This design run concerns cytosolic iron-sulfur assembly component 2A, from Gnathostomata, a protein that helps deliver iron-sulfur clusters to other proteins. Every structure here, and every statement about binding, comes from computation; nothing has been measured at the bench.

The target's sequence is: MLSLGLLWRALAGGGHEKKEEKGKEDEEKKPPRSRARAMEQERALEVYDIIRTIRDPEKPNTLEELDVVTESCVEVHETSEDEYLVTIRFTPTVPHCSLATLIGLCLRIKLQRCLPFKHKLEIFISEGAHSIEEDINKQINDKERVAAAMENPNLREIVEQCVLEPD

The starting binder, a helical minibinder of 86 residues, is: GPLSEENYRFFYRIAELFEEFFRENGYNDYLLLAHARAVVLLYFRKNGGRITLEDVRELFRKYFDDPEIQEFLEDMMDYVEEKINQ

The predicted pose of the binder on its target:
């Protein structure tokens, strides 16, 4: 079965005409705007392919199957040469702060482990009650607190079960 | 295999009460809340979908070393027990 990511790559790669922007002078080569955008889109598909198969901590389903993540939840922007800012916005299936936090940890750990390019990572709960989501978002984006939390064996075990590759 | 939704009913009640306790008392350490949930969930799954409130208290005493956190979690379990016994 063809995935949306596979179809997207065929469309983006097969039909796009390579057009150089008309430069006024011999500048250092940067990718043309259309090529830079194409690379960011390819990176976003790579990110999505990694996170879509993460298992929900409590249901026998992946995050993609539960609509916790979709392709549109991933944004990737180049911040410097060959470094990207990856931004994920996810939607928990129930309004439990602990479950949202667990999913946020799973996203962070899977991406830290599997992304093949240099990146910075931001992970947010999609819109909801402002003060609670802000606190959760701060905590799941706090690398030192996350590292400390992952020293706890029960938390580590749940996250490992969620991020283990299918098959 | 995964447990059925009926097996999860009591677990979800406990988890809801953890959420309530944090919300009603203004606690915002959501990594702690996630850790507490993970401890209960793992035991619940390994124990065939069965767990008692005393099991939860014993798990918290076992897996949380900080005395202030232990006291907080005991207060939370007092709240949970009161709500379940109503």
């Amino acid at each position: 079965m063809l995935s949306l990511g596979l179809l997207w790559r065929a469309l983006a790669g097969g039909g796009h005409e390579k057009k150089e922007e008309k430069g006024k002078e011999d500048e250092e080569k940067k990718p043309p705007r259309s090529r830079a955008r194409a690379m960011e889109q390819e990176r976003a598909l790579e990110v999505y392919d990694i996170i879509r198969t993460i298992r929900d901590p409590e249901k026998p389903n992946t995050l993609e199957e539960l609509d916790v993540v979709t392709e549109s939840c991933v944004e990737v922007h180049e911040t410097s040469e060959d470094e990207y800012l990856v931004t994920i916005r996810f939607t928990p299936t129930v309004p439990h702060c602990s479950l949202a936090t667990l999913i946020g940890l799973c996203l962070r750990i899977k991406l830290q482990r599997c992304l093949p390019f240099k990146h910075k990572l931001e992970i947010f709960i999609s819109e909801g009650a402002h003060s609670i989501e802000e606190d959760i978002n701060k905590q799941i984006n706090d690398k030192e607190r996350v590292a400390a939390a992952m020293e706890n064996p029960n938390l580590r075990e749940i996250v490992e079960q969620c991020v283990l590759e299918p098959d | 295999g995964p447990l059925s939704e009926e097996n999860y009913r009591f677990f979800y009640r406990i988890a809801e009460l953890f959420e309530e306790f944090f919300r009603e008392n203004g606690y915002n350490d959501y990594l702690l809340l996630a850790h507490a949930r993970a401890v209960v969930l793992l035991y619940f799954r390994k124990n065939g979908g069965r767990i008692t409130l005393e099991d939860v208290r014993e798990l918290f005493r076992k897996y949380f070393d900080d005395p202030e956190i232990q006291e907080f979690l005991e207060d939370m379990m007092d709240y949970v027990e009161e709500k379940i016994n109503q």

Its helix 2 lies at the centre of the modelled interface. There the binder's Y30 and L31 rest against the target's helices around T101, I132, Q139 and R145, while L41 and L42 sit near I158. R37 and K46 form salt bridges with the target's E58 and E157, and D29, in a loop, forms one with R145. On helix 1, E19 hydrogen-bonds around C97 and S98, and F11 lies against E58. Each design below changes the running best, which at first is this starting binder.

What verdict would you give Y8->W for binding the target? Y8 sits on helix 1 and only grazes the target's E58.

Favourable; predicted binding goes up, and W8 joins the running best. W8 now makes a fuller contact with E58, probably because its larger aromatic surface covers more of that residue.

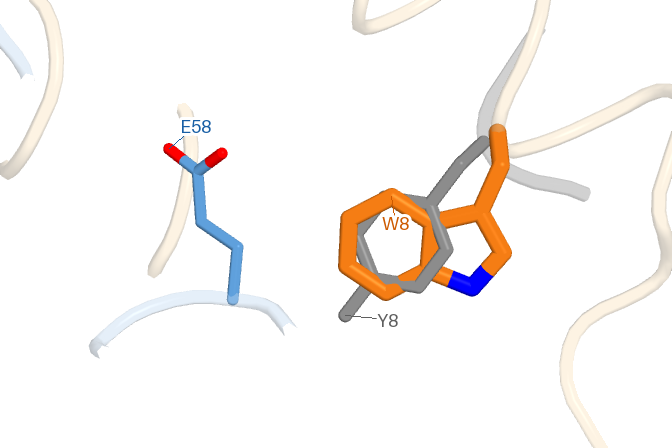
Y8->W in close-up beside the target's E58, with the old side chain gray, the new one orange and the target's residues blue. Here and below, any dashes link polar atoms that lie close in one sampled model; the text goes by what most predictions agree on, which may be fewer bonds.

Is there any binding penalty from H35->Q? On helix 2, H35 hydrogen-bonds to the target's N152 and touches N152 and L155.

None, and no bonus either: predicted binding is about the same, so H35 stays. Q35 keeps all of those contacts and adds A149. One polar side chain seems able to stand in for the other.

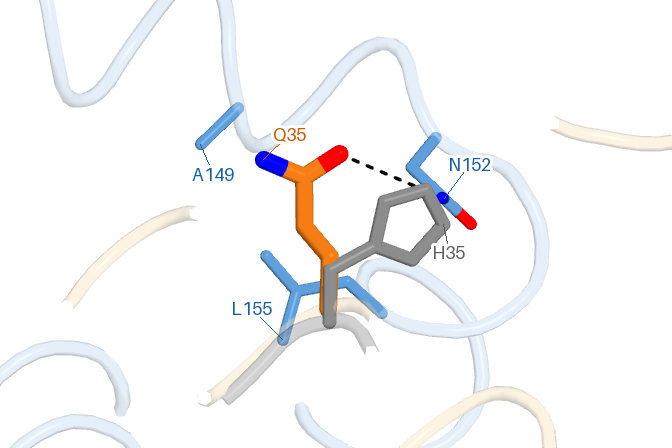
H35->Q in close-up, with the target's A149, N152 and L155.

Were the binder to carry E16->F, Y30->M and A34->W together, how would it fare against the running best? E16 skims the target's H96. Y30 touches C97, I132, D135, I136 and Q139, and its backbone hydrogen-bonds to Q139. A34 fits against T101 and L102.

Likely far worse, by prediction, and the changes are dropped. The binder can no longer be placed reliably on the target, so there are no new contacts to read. Tryptophan is much bulkier than alanine and may not fit at 34, but the three changes can't be separated.

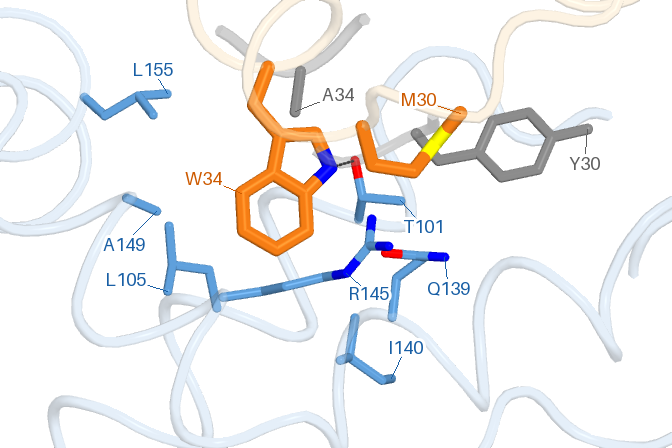
Y30->M and A34->W in close-up, with target residues including T101, Q139, R145 and L155.

Does binding survive Y63->D intact? Y63, on helix 3, lies against the target's N154.

Yes, intact, according to the model, but with no gain, so Y63 stays. D63 hydrogen-bonds to N154 instead. A polar contact appears to make up for the lost aromatic one.

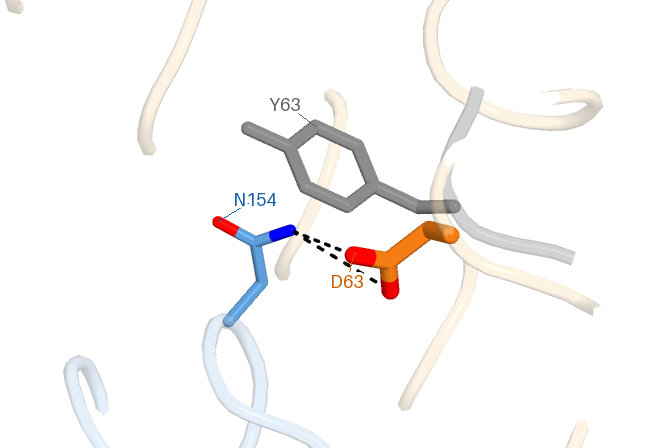
Y63->D in close-up, with the target's N154.

Do E19->L, H35->N and Y63->H, made together, help or hurt? E19 touches the target's H96 and C97 and hydrogen-bonds to S98 and to the backbone of C97 and S98. H35 contacts N152 and L155, and Y63 contacts N154.

They hurt, and the predicted loss is large; the running best stands. L19 keeps only C97, N35 keeps only N152, and H63 hydrogen-bonds to N154. Leucine can't replace the hydrogen bonds of E19, which may contribute, though the loss belongs to the trio.

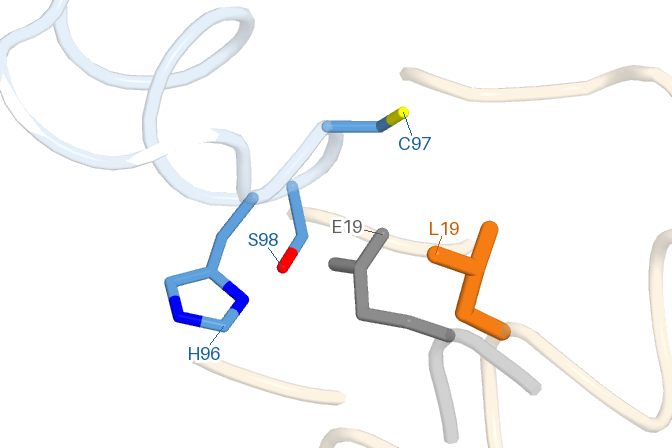
E19->L in close-up, with the target's H96, C97 and S98.

What verdict would you give E19->A alone, which cuts back that same hydrogen-bonding side chain?

Neutral; predicted binding is flat, and E19 stays. A19 makes only slight contact with C97, and R37 loses its hydrogen bond to H96. So losing E19's hydrogen bonds does not by itself seem costly, and the previous design's large loss needs some other contribution.

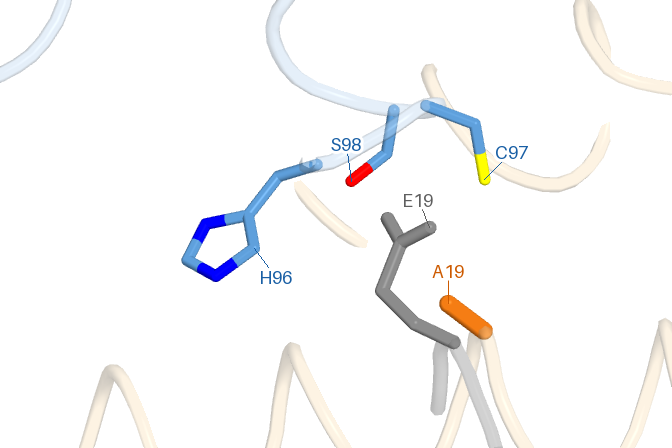
E19->A in close-up, with the target's H96, C97 and S98.

Is there any binding penalty from Y12->V, A34->M and A38->L together? Y12 brushes the target's E58, A34 sits against T101 and L102, and A38 sits against L155 and I158.

Yes, a large predicted penalty, so none is kept. The model again finds no dependable placement for the binder. Methionine and leucine are both larger than alanine and may crowd a close-fitting part of helix 2, though Y12->V could also contribute.

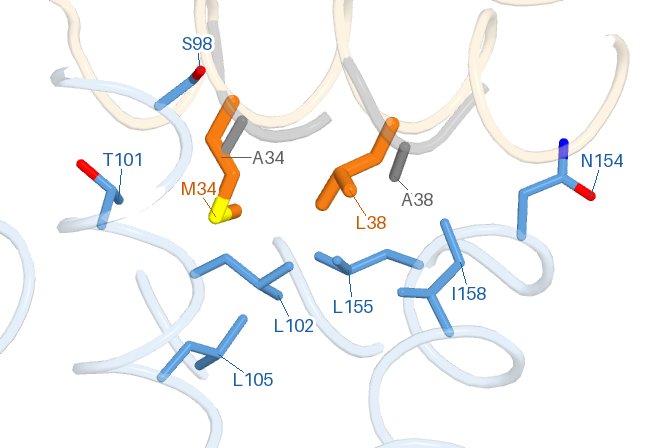
A34->M and A38->L in close-up, with target residues including T101, L102, L155 and I158.

Were the binder to carry E16->I, how would it fare against the running best? E16 is on helix 1, at the edge of the target's H96.

Likely worse, by prediction, and E16 stays. I16 has the same marginal contact with H96, while K46, far along the binder's chain, loses its salt bridge with the target's E157. The local contacts don't explain the loss; the missing salt bridge may be part of it.

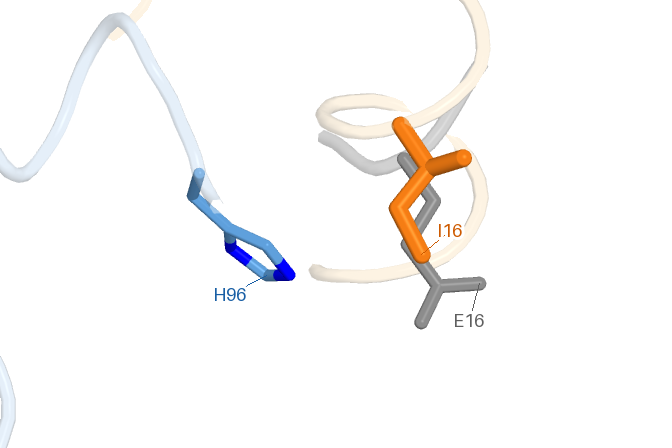
E16->I in close-up, with the target's H96.

Does binding survive L42->A intact? On helix 2, L42 touches the target's N154, E157 and I158.

Yes, intact, in the model's view, though no better, so L42 stays. A42 only skims those three residues, while the binder's Y63 gains contact with P153. The leucine's bulk seems to matter little here.

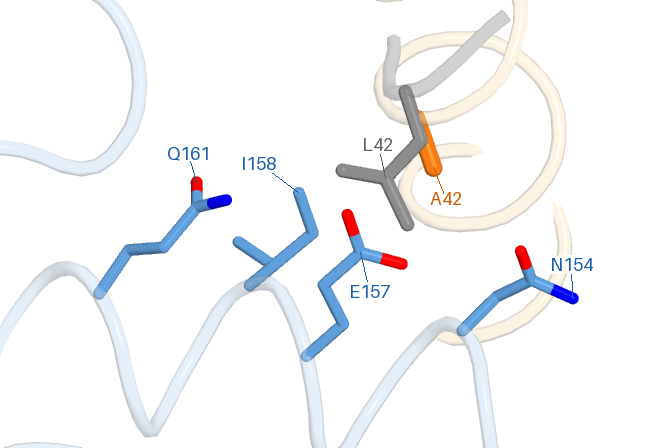
L42->A in close-up, with the target's N154, E157, I158 and Q161.

Do E16->S, H35->Q and Y63->N, made together, help or hurt? E16 skims the target's H96, H35 contacts N152 and L155, and Y63 rests on N154.

They hurt, by prediction, and the running best is unchanged. Yet S16 hydrogen-bonds to H96, Q35 adds A149 to its contacts, and N63 hydrogen-bonds to N154. The contacts don't explain the loss, and H35->Q was neutral alone, so suspicion falls on the other two changes or on the combination.

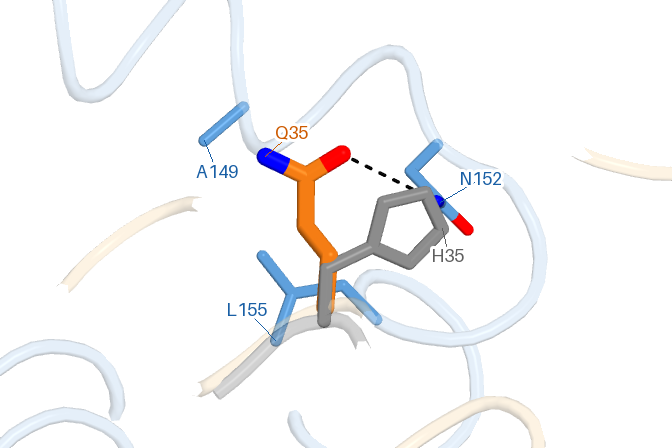
H35->Q in close-up, with the target's A149, N152 and L155.

What verdict would you give L41->K? L41, on helix 2, lies against the target's E58 and I158.

Unfavourable; predicted binding goes down, and L41 stays. K41 hydrogen-bonds to the backbone of P57 and still touches E58, but I158 is lost. A charged side chain is probably a poor substitute for a greasy one beside isoleucine.

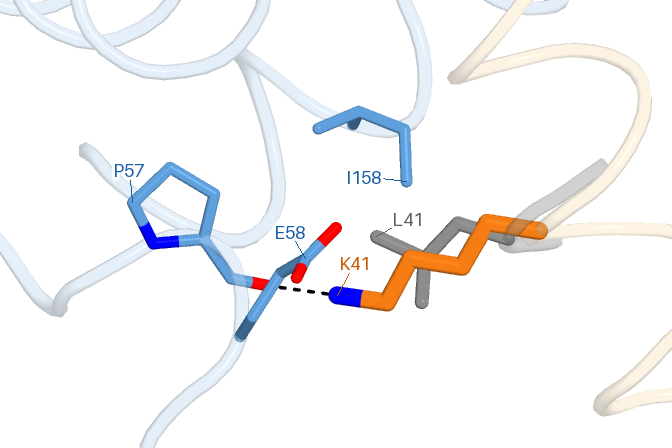
L41->K in close-up, with the target's P57, E58 and I158.

Is there any binding penalty from N28->D, A34->S and L41->M together? N28's backbone hydrogen-bonds to the target's Q139, A34 touches T101 and L102, and L41 touches E58 and I158.

Yes, a large one, by prediction, so all three are dropped. M41 keeps both of its contacts, and S34 hydrogen-bonds to the backbone of S98 but loses L102. D28 keeps its backbone hydrogen bond, yet now sits near the target's D135, and repulsion between these like charges may contribute.

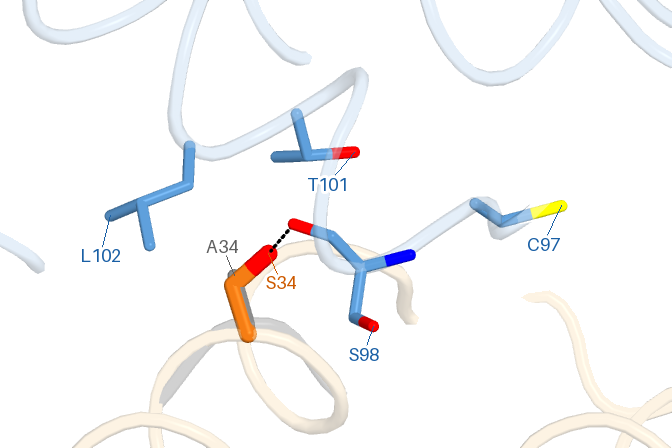
A34->S in close-up, with the target's C97, S98, T101 and L102.

Were the binder to carry R37->H, how would it fare against the running best? R37 forms a salt bridge with the target's E58, hydrogen-bonds to H96 and S98, and touches both.

Likely on par, by prediction, so R37 stays. H37 hydrogen-bonds to E58 and still touches S98, but H96 is lost. Keeping a polar link to E58 may be enough to offset the rest.

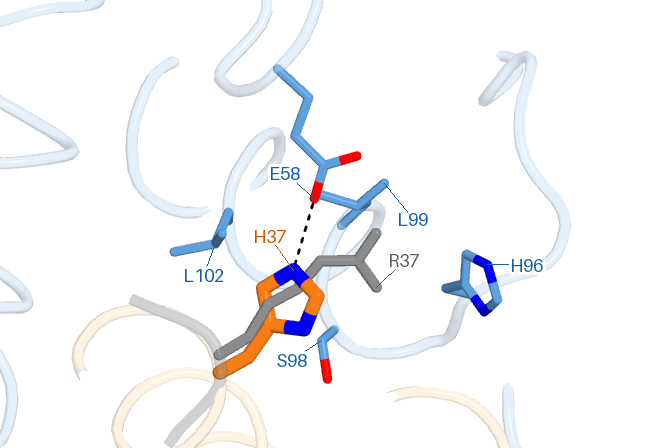
R37->H in close-up, with target residues including E58, H96 and S98.

Does binding survive F11->E, R45->E and K46->F intact? F11 rests on the target's E58, R45 hydrogen-bonds to the backbone of P57 and E58, and K46 forms a salt bridge with E157.

No, it weakens greatly in the prediction, and the running best stands. E11 now faces E58, E45 merely grazes P57 and Q161, and F46 has lost the salt bridge. Adding negative charge near E58 while removing positive charge is the likely trouble, though no single change can be blamed.

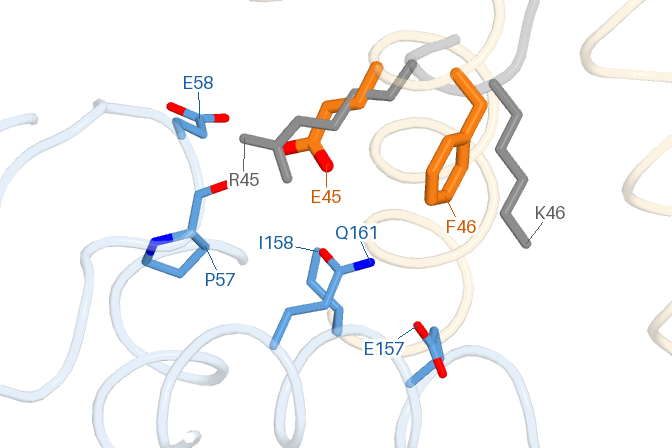
R45->E and K46->F in close-up, with target residues including P57, E58 and E157.

Does E16->S, taken alone, help or hurt? E16 still sits at the edge of the target's H96.

Neither, by prediction, so E16 stays. S16 hydrogen-bonds to H96, and a small polar side chain seems acceptable here. This change is therefore unlikely to explain the earlier trio's loss by itself.

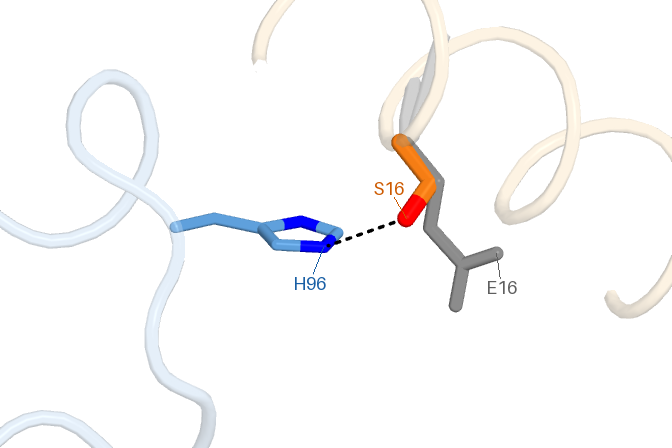
E16->S in close-up, with the target's H96.

What verdict would you give L33->F? L33, on helix 2, touches the target's S98.

Favourable; predicted binding goes up, and F33 joins W8 in the running best. F33 reaches C97 as well as S98, probably because its aromatic ring is larger than leucine's side chain.

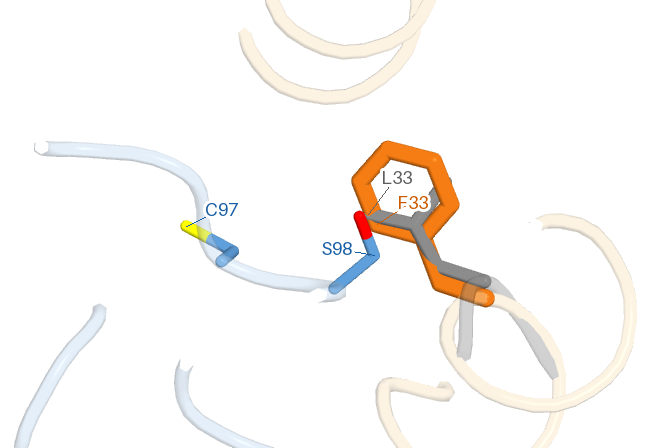
L33->F in close-up, with the target's C97 and S98.

Is there any binding penalty from L42->N, at the position where alanine was neutral?

None, and no bonus either, by prediction; L42 stays. N42 hydrogen-bonds to N154, both side chain and backbone, and still touches E157 and I158. New polar contacts may balance the lost greasy surface.

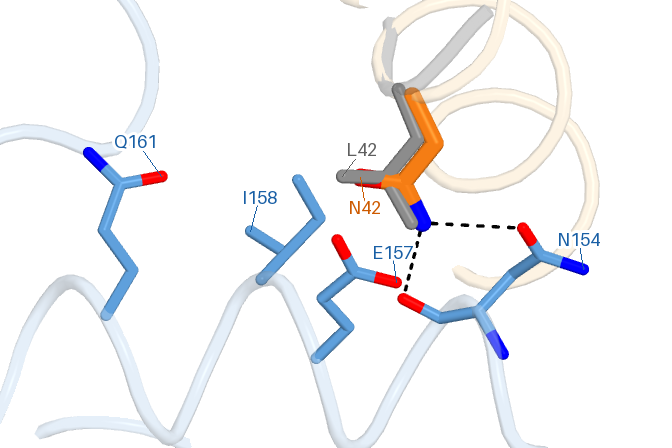
L42->N in close-up, with the target's N154, E157, I158 and Q161.

Were the binder to carry F33->H, A34->T and H35->Q together, how would it fare against the running best? F33 touches the target's C97 and S98, A34 touches T101 and L102, and H35 touches N152 and L155.

Likely better, by prediction, and all three are kept. H33 holds only S98. T34 hydrogen-bonds to the backbone of S98 and touches S98, T101 and L155, while Q35 hydrogen-bonds to N152 and also reaches A149. The added polar contacts may help, but the credit belongs to the trio.

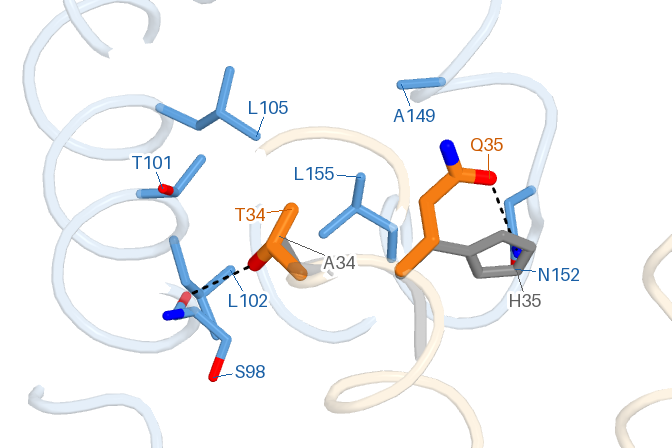
A34->T and H35->Q in close-up, with target residues including S98, T101, A149, N152 and L155.

This last design is the best overall, and is predicted to bind far better than the starting binder. It carries Y8->W, L33->H, A34->T and H35->Q: GPLSEENWRFFYRIAELFEEFFRENGYNDYLLHTQARAVVLLYFRKNGGRITLEDVRELFRKYFDDPEIQEFLEDMMDYVEEKINQ

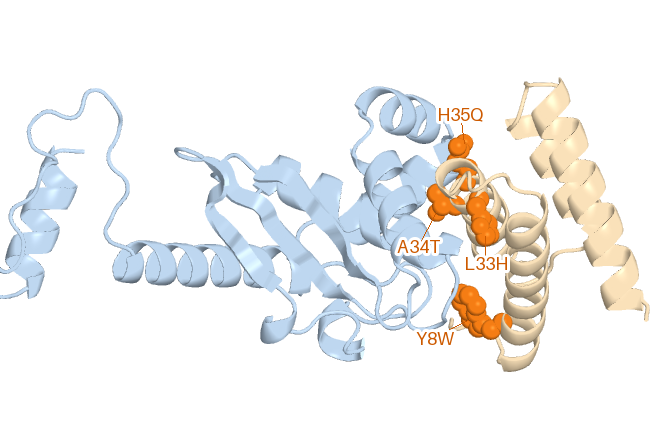
The whole final complex, with the target pale blue, the binder pale orange and the side chains that differ from the start as orange spheres.

What, then, does this target want from a binder? The predictions favor a large aromatic at 8, against the target's E58. At 33, phenylalanine beats leucine on its own, while histidine is favored only alongside T34 and Q35. Position 34 seems to want a small side chain: threonine belongs to a winning trio, whereas tryptophan, methionine and even serine appear only in failed groups, so the rule is tentative. Position 35 accepts histidine or glutamine. Position 41 should stay greasy, since lysine costs binding beside I158. Position 16 tolerates glutamate or serine but not isoleucine. Positions 19, 37, 42 and 63 each accept at least one substitution without predicted loss, so they look less demanding. Near E58 and E157, positive side chains at 45 and 46 look sensible and added acids risky, though that evidence comes from a group of changes. Y30 and D29 make central contacts, but neither is tested alone, so keeping them is caution rather than a proven need.